# Designing a minibinder against a DUF218 domain-containing protein

The target was a DUF218 domain-containing protein from Euthyneura, possibly a single domain of it.

Target sequence: MRQILLQCAKVLWDFARLNQIPVKSEVMIVLGNDDPRTAEYAADLFLEGWAPLVLVTGKDGSGTKGKLPNNSTEAEVFRDLMVARGVPTESILLETEATNTGENIMFSQTLLGQKGIAPSRVMLVTKSIMELRAALTFKKQWRGAEQVSLSVCSPPLTLLEYPSPNVGTMDHVVCYLVDNFAKLTQYAELGFQAPIAIPPHVQRAYSILLTQLQEQR

Starting binder sequence: MSRSDLARKFRRLSPRERRRFLRELARAKRRLRRLAARGDYDAAMEVFFDVFDDLEGFSARDVIELLRRLAAGDPYVQAFLAKLRRAFVG

Predicted starting complex, target first:
């Protein structure tokens, strides 16, 4: 029984990821979240020369609300982690009001526009389970997204490495995978994300996981 | 689950079945060594579940223990198997 859950979780994990290699970009937009490994990896990508400008976005979200130190925002926490890793403060712009992925994208574009920046090459850096949804949200919410070369990166973690003190146990990860998968159809219908075709084997894995989680709850 | 339970399961196999199982485990160990050395635990999980599906009558925990013994001198495979075992707890 437990092995079936892990098999299905792996199917959803693979579907949630784009597995893109980094592409030289004009700006790197780091989506604030509950996993500080996102900020550490973004710092590494910056220091390797993948983008000359960083924008860190996010106030809070469901995974961080009420948990951030000293009334800080996700963006401020991630900025501090990047600076501690060697990223110059002057290379980082902050967006501190967004509370969801759609707002991360929209408010980042607004801030860049206020700075006179209209990039044609954008890199998103997000947590491991959000690569696909981040790309679909960008495609829908970024004005002129079709004129932008987008790449999406996340820490190069495997499913077995993703559980952590900040993210939670494997059981929490399975729940996050199910919740994120459900949003692919739901948010496309609501106009928050671009739609995507879901292969039958992925739909089956989701259905199995959902049934098992309902029986446990 | 004791070592005697695993040994009893193995002894119930015919000599032909036992040879087949050992070949499959050895093949899986070699694939796991390459994948685990690169840190590709996602691909390593696929290899593990393929082997588990082929070894009827053995639990996932049994297969982890068999592979752990076969890979006794391989720290990369041992690290992968430790993480996999932990995931079965939750």
């Amino acid at each position: 029984m437990r092995q079936i859950l892990l098999q299905c979780a792996k199917v959803l994990w693979d579907f949630a990821r784009l597995n893109q290699i980094p592409v030289k970009s004009e700006v790197m937009i780091v989506l604030g979240n509950d996993d500080p490994r996102t900020a550490e990896y973004a710092a590494d990508l910056f220091l390797e020369g993948w983008a000359p400008l960083v924008l860190v976005t996010g106030k809070d979200g469901s995974g961080t609300k009420g948990k951030l130190p000293n009334n800080s925002t996700e963006a401020e926490v991630f900025r501090d982690l990047m600076v501690a890793r060697g990223v110059p403060t002057e290379s980082i712009l902050l967006e501190t009001e967004a509370t969801n992925t759609g707002e991360n994208i929209m408010f980042s574009q607004t801030l860049l526009g206020q700075k006179g920046i209209a990039p044609s090459r954008v890199m998103l850096v997000t947590k491991s389970i959000m690569e696909l949804r981040a790309a679909l949200t960008f495609k829908k919410q970024w004005r002129g997204a079709e004129q932008v070369s987008l790449s999406v990166c996340s820490p190069p973690l495997t499913l077995l490495e993703y559980p952590s003190p900040n993210v939670g146990t494997m059981d929490h990860v399975v729940c996050y995978l199910v919740d994120n998968f459900a949003k692919l159809t739901q948010y496309a219908e609501l106009g928050f994300q671009a739609p995507i075709a879901i292969p039958p084997h992925v739909q089956r894995a989701y259905s199995i996981l959902l049934t098992q989680l309902q029986e446990q709850r | 689950m004791s070592r005697s339970d695993l040994a009893r399961k193995f002894r119930r196999l015919s000599p032909r079945e036992r040879r087949r199982f050992l070949r499959e485990l050895a093949r899986a160990k070699r694939r796991l060594r390459r994948l685990a050395a690169r840190g590709d635990y996602d691909a390593a999980m696929e290899v593990f579940f393929d082997v588990f599906d082929d070894l009827e009558g053995f639990s996932a925990r049994d297969v982890i223990e068999l592979l752990r013994r076969l890979a006794a001198g391989d720290p990369y495979v041992q690290a992968f198997l430790a993480k996999l075992r932990r995931a079965f707890v939750g």

Every structure and binding outcome here came from computation, not from experiment.

Step 1. Between the parent sequence and the F52P variant, the parent was by far the better predicted binder. Phe52, at the end of the binder's third helix, had rested against target Gln3, and the variant could not be placed on the target with confidence. Proline removes the aromatic ring and cannot donate a backbone hydrogen bond, so both packing and helix geometry may have suffered.

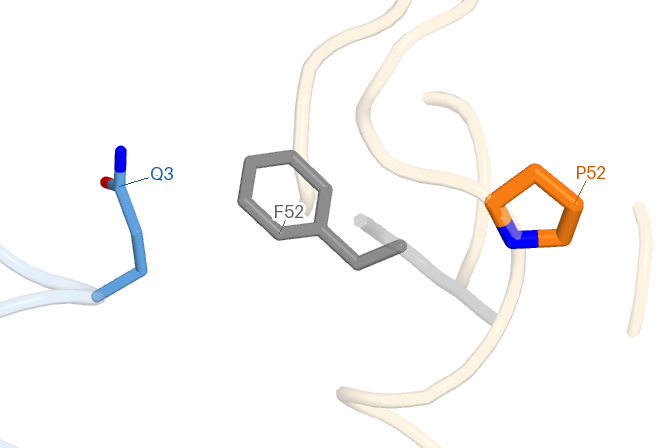
F52P near target Gln3, overlaid on the parent pose, with the old side chain gray, the new one orange and target residues blue. These views use one predicted model apiece and draw its polar contacts as dashes; the text goes by what most predictions agree on, which may be fewer bonds.

Step 2. E46K was predicted to come out behind the parent sequence. In the binder's third helix, Glu46 had formed a salt bridge with target Lys10 while lying near the like-charged Asp14. The variant had no reliable pose, but repulsion between the new lysine and Lys10 was a plausible cause.

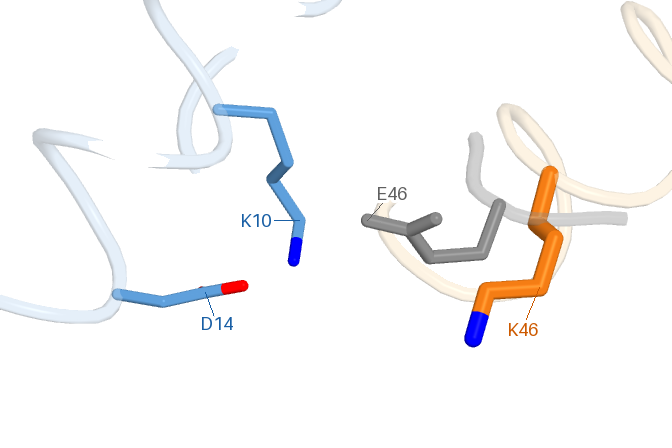
E46K with target Lys10 and Asp14.

Step 3. With G39H and F88W, the binder was expected to bind much less strongly. Gly39, in a binder loop, had only grazed target Thr158 and Glu161, whereas Phe88 in the fifth helix had packed against Arg2, Gln3 and Leu6. No dependable pose emerged. Either larger side chain could have crowded the interface, and their effects could not be separated.

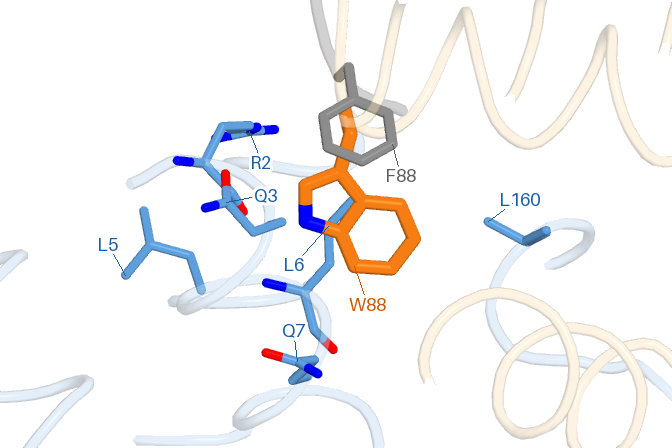
F88W overlaid on the parent pose, with target Arg2, Gln3, Leu5, Leu6, Gln7 and Leu160.

Step 4. Set against the variant with D53F and K83Q, the parent sequence was much the stronger predicted binder. The binder's loop residue Asp53 had just brushed target Gln7, and Lys83 in the fifth helix had lain against Leu160 and Glu161. The variant's placement was uncertain. Added bulk in the loop or the loss of a positive charge near Glu161 might have been responsible.

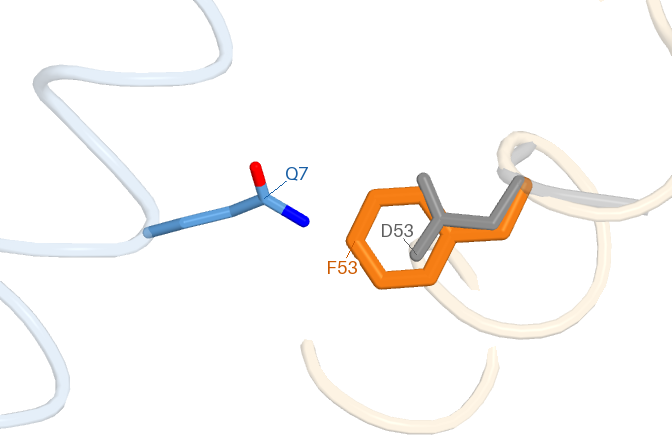
D53F overlaid on the parent pose, near target Gln7.

Step 5. M45E with F52A was predicted to fall far behind the parent sequence. Met45, in the binder's third helix, had packed against target Leu159 and Leu160, and Phe52 against Gln3. The variant found no convincing pose. Burying a carboxylate against leucines is usually costly, though the missing aromatic ring could also have contributed.

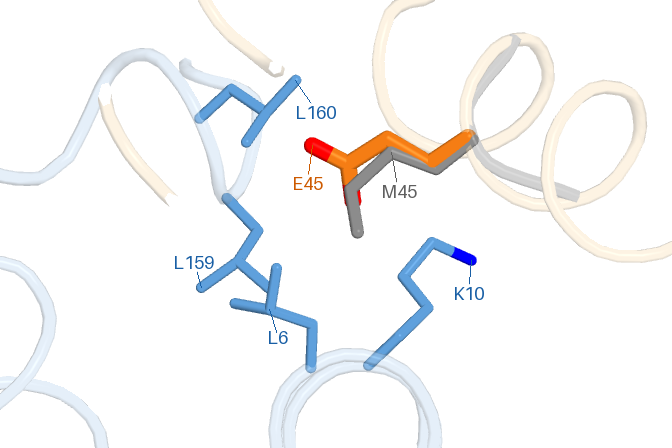
M45E overlaid on the parent pose, with target Leu6, Lys10, Leu159 and Leu160.

Step 6. After E46L, the binder was expected to bind much more strongly, and this variant became the parent sequence. The pose shifted, and Leu46 packed against target Leu6 and Gln7 in place of glutamate's salt bridge to Lys10. Binder Asp42 took over that bridge, gained contact with Leu159 and hydrogen-bonded to the Leu160 backbone. It also lost its hydrogen bond to Trp13 and its unfavorable closeness to Asp14, while binder Phe49 left Gln7. The likely benefit was nonpolar packing on Leu6 with Lys10 still paired. In hindsight, the trouble in step 2 was probably the incoming lysine rather than the departing glutamate.

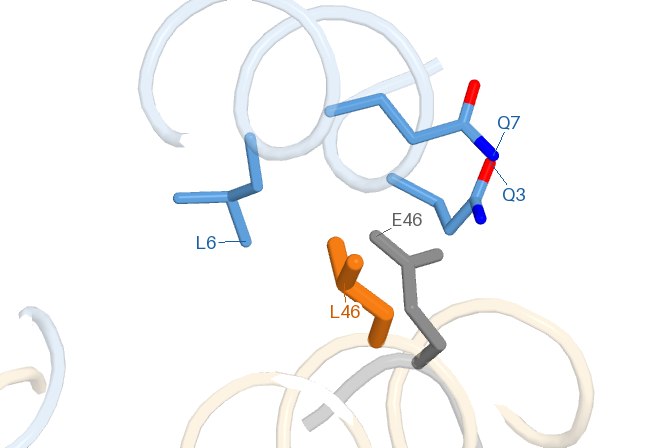
E46L with target Gln3, Leu6 and Gln7, the old binder overlaid on the new pose.

Step 7. Neither the parent sequence nor its R31E variant was clearly the better predicted binder, so the parent was retained. Position 31, in the binder's second helix, made no lasting contact with the target as either residue, which may explain why it tolerated a charge reversal. Binder Asp53 stopped packing against target Arg2, at no evident cost.

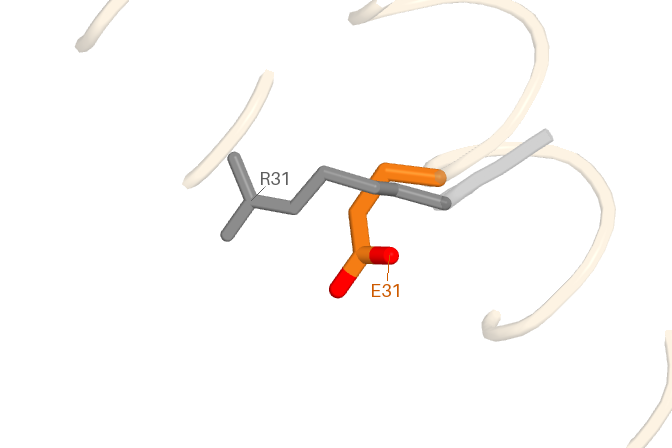
R31E, with no target residue close enough to show.

Step 8. F52A alone was predicted to trail the parent sequence. In the shifted pose, neither Phe52 nor its alanine replacement consistently touched the target. Binder Asp53 lost its packing on target Arg2, but that had also happened harmlessly in step 7, so the contacts did not explain the decline. The ring may have supported the binder's own structure, which would also fit steps 1 and 5.

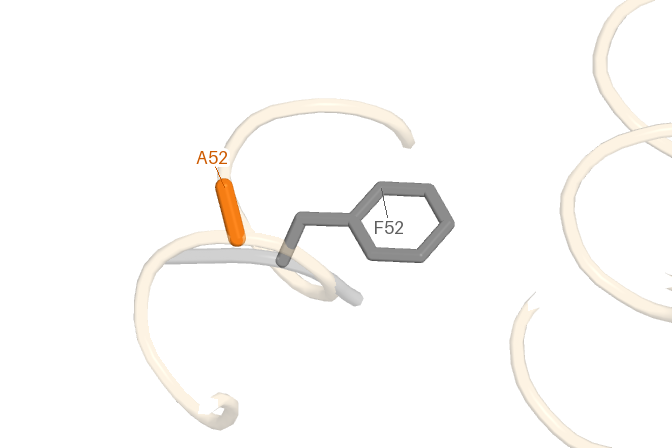
F52A, with no target residue in range.

Step 9. Given M45E and A72P, the binder was expected to hold the target far more weakly. Met45 now lay against target Leu6 as well as Leu159 and Leu160, while Ala72 sat in a binder loop without steady target contact. No trustworthy pose resulted. As in step 5, a charge among leucines was the natural suspect, but the proline could have distorted the loop.

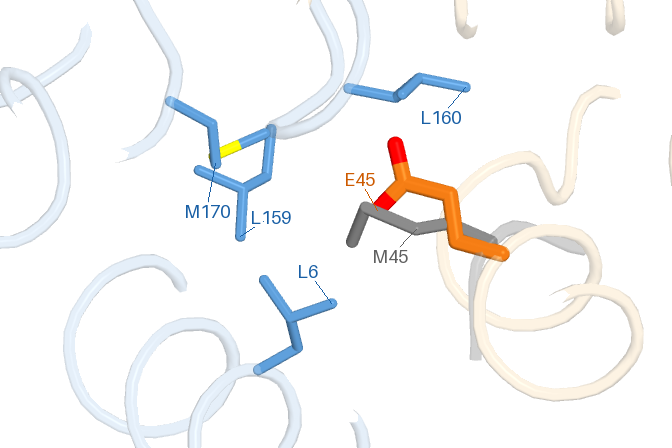
M45E overlaid on the parent pose, with target Leu6, Leu159, Leu160 and Met170.

Step 10. A43G was predicted to finish about level with the parent sequence and was not carried forward. Although position 43 lay in the binder's third helix among interface residues, neither alanine nor glycine engaged the target there. Glycine tends to destabilize helices, but no such penalty was apparent.

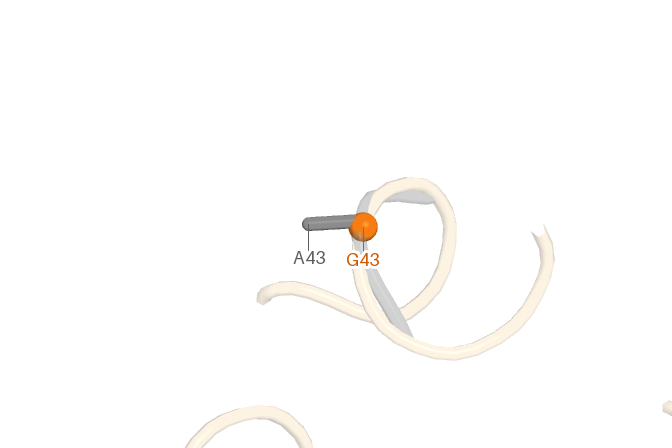
A43G, with no target residue nearby to draw.

Step 11. Of the parent sequence and the variant with E17R and R30E, the parent was the better predicted binder by a wide margin. Neither Glu17 nor Arg30, both in the binder's second helix, had been in steady contact with the target, yet the variant lacked a reliable pose. Interface contacts offered no explanation. The reversals may have upset charge pairing within the binder.

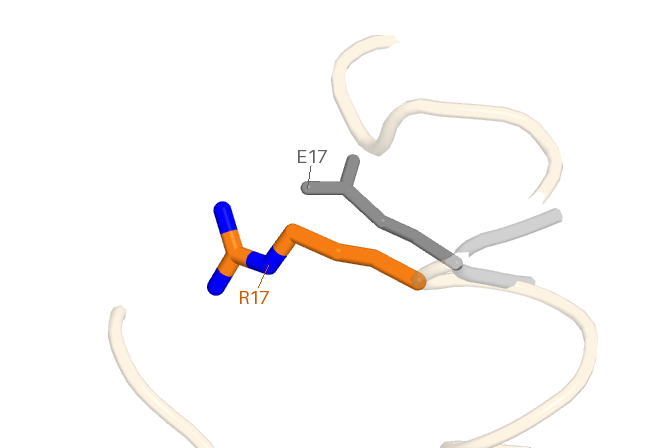
E17R overlaid on the parent pose, with no target residue in range.

Step 12. M45I with D50S was predicted to land well behind the parent sequence. In the binder's third helix, Met45 had touched target Leu6, Leu159 and Leu160, and Asp50 had rested on Gln3. The variant could not be positioned confidently. Isoleucine is hydrophobic but branches close to the backbone and may have fitted poorly, although the shorter serine could equally have mattered.

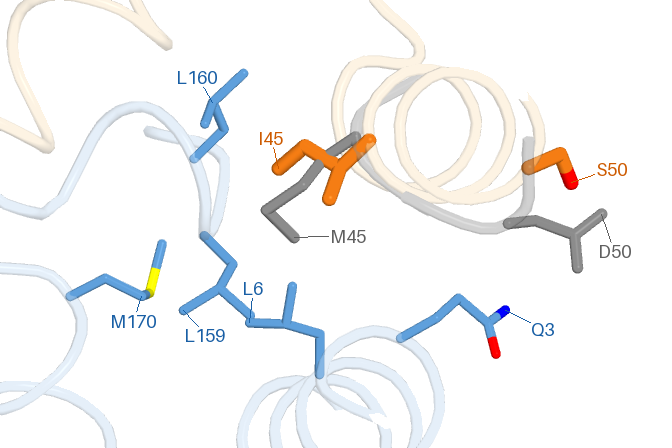
M45I and D50S overlaid on the parent pose, with target Gln3, Leu6, Leu159, Leu160 and Met170.

Step 13. With D53T, the binder was expected to bind less strongly. In the parent, Asp53 reached from its loop to hydrogen-bond with the backbone of target Met1, Arg2 and Gln3, and it packed against Arg2. Thr53 kept none of these contacts. A carboxylate suits the exposed backbone NH groups at the start of a helix, and a neutral hydroxyl was apparently a poor substitute.

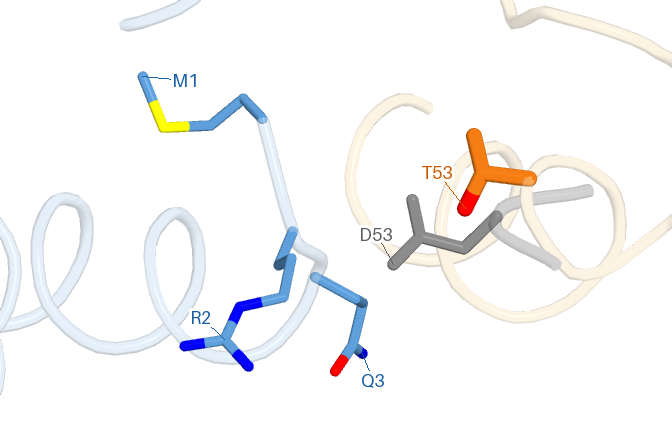
D53T with target Met1, Arg2 and Gln3.

Step 14. Between the parent sequence and the M45F variant, the predictions strongly favored the parent. Met45 had nestled against target Leu6, Leu159 and Leu160, whereas phenylalanine yielded no credible pose. This was the first time position 45 had changed alone, and it suggested that hydrophobicity was not enough. The site seemed to need a slender, flexible side chain, consistent with the earlier glutamate and isoleucine variants.

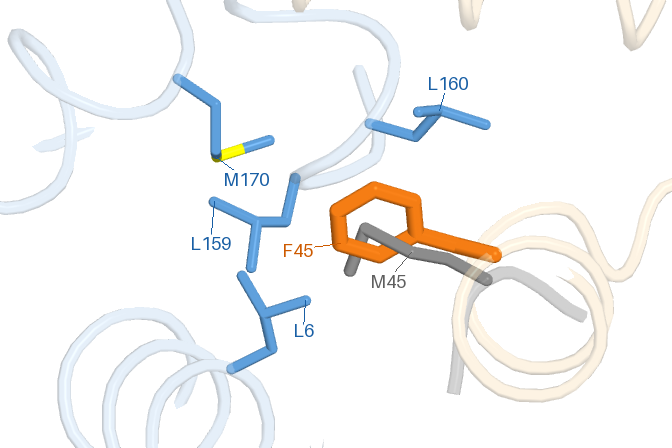
M45F with target Leu6, Leu159, Leu160 and Met170.

Step 15. A26R with A60D was predicted to come out ahead of the parent sequence, and both substitutions were kept. Position 26, in the binder's second helix, had no steady target contact before or after. In the fourth helix, Ala60 had made none either, but Asp60 formed a salt bridge with target Arg2. That bridge was the likelier source of the gain, though neither substitution was tried alone.

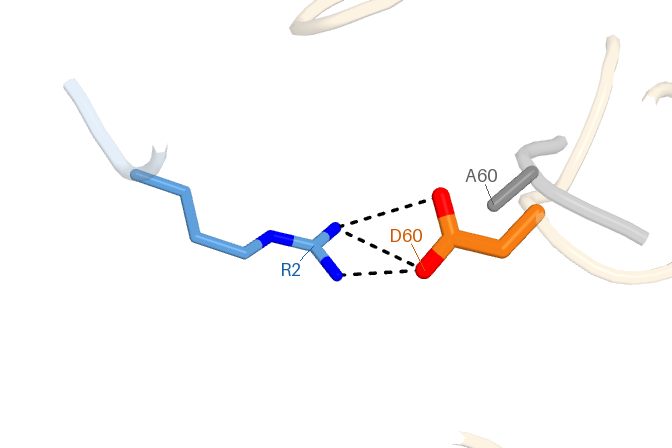
A60D with target Arg2.

The best design overall carried A26R, E46L and A60D. It had a confidently modelled interface and was predicted to bind far better than the starting binder.

Final binder sequence: MSRSDLARKFRRLSPRERRRFLRELRRAKRRLRRLAARGDYDAAMLVFFDVFDDLEGFSDRDVIELLRRLAAGDPYVQAFLAKLRRAFVG

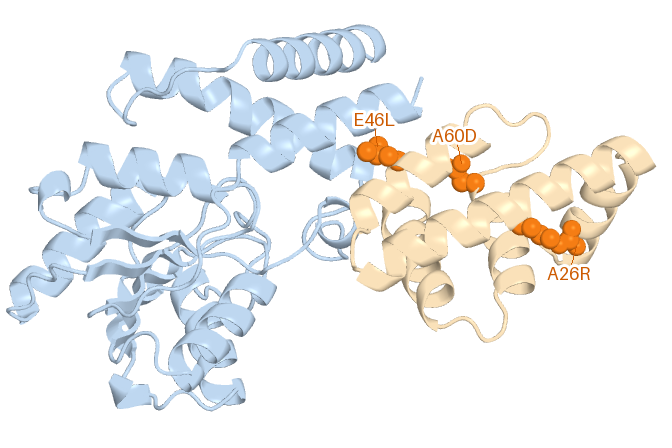
The final complex, with the target pale blue, the binder pale orange and the side chains that differ from the start as orange spheres.

For this target, the predictions favored a nonpolar center covering its Leu6, Leu159, Leu160 and Met170. The binder supplied this with flexible Met45, aliphatic Leu46 and aromatic Phe49, Phe80 and Phe88, flanked by Tyr41 and Ala87. Of these, only positions 45 and 46 were changed individually, so the evidence was firmest there.

Around that center, the predictions favored complementary charges. Binder Asp42 paired with target Lys10 and hydrogen-bonded to the backbone of Leu159 and Leu160, while binder Lys83 paired with Glu161. Binder Asp53 and Asp60 both formed salt bridges with target Arg2, and Asp53 also bonded to the backbone of the target's first residues.

The predictions argued against lysine at binder position 46, threonine at 53, proline or alanine at 52, and phenylalanine at 45. Charged or branched residues at 45 also looked unfavorable, though they appeared only in paired substitutions. Positions away from the target called for care too, since 31 and 43 tolerated the changes tried but the paired reversals at 17 and 30 did not.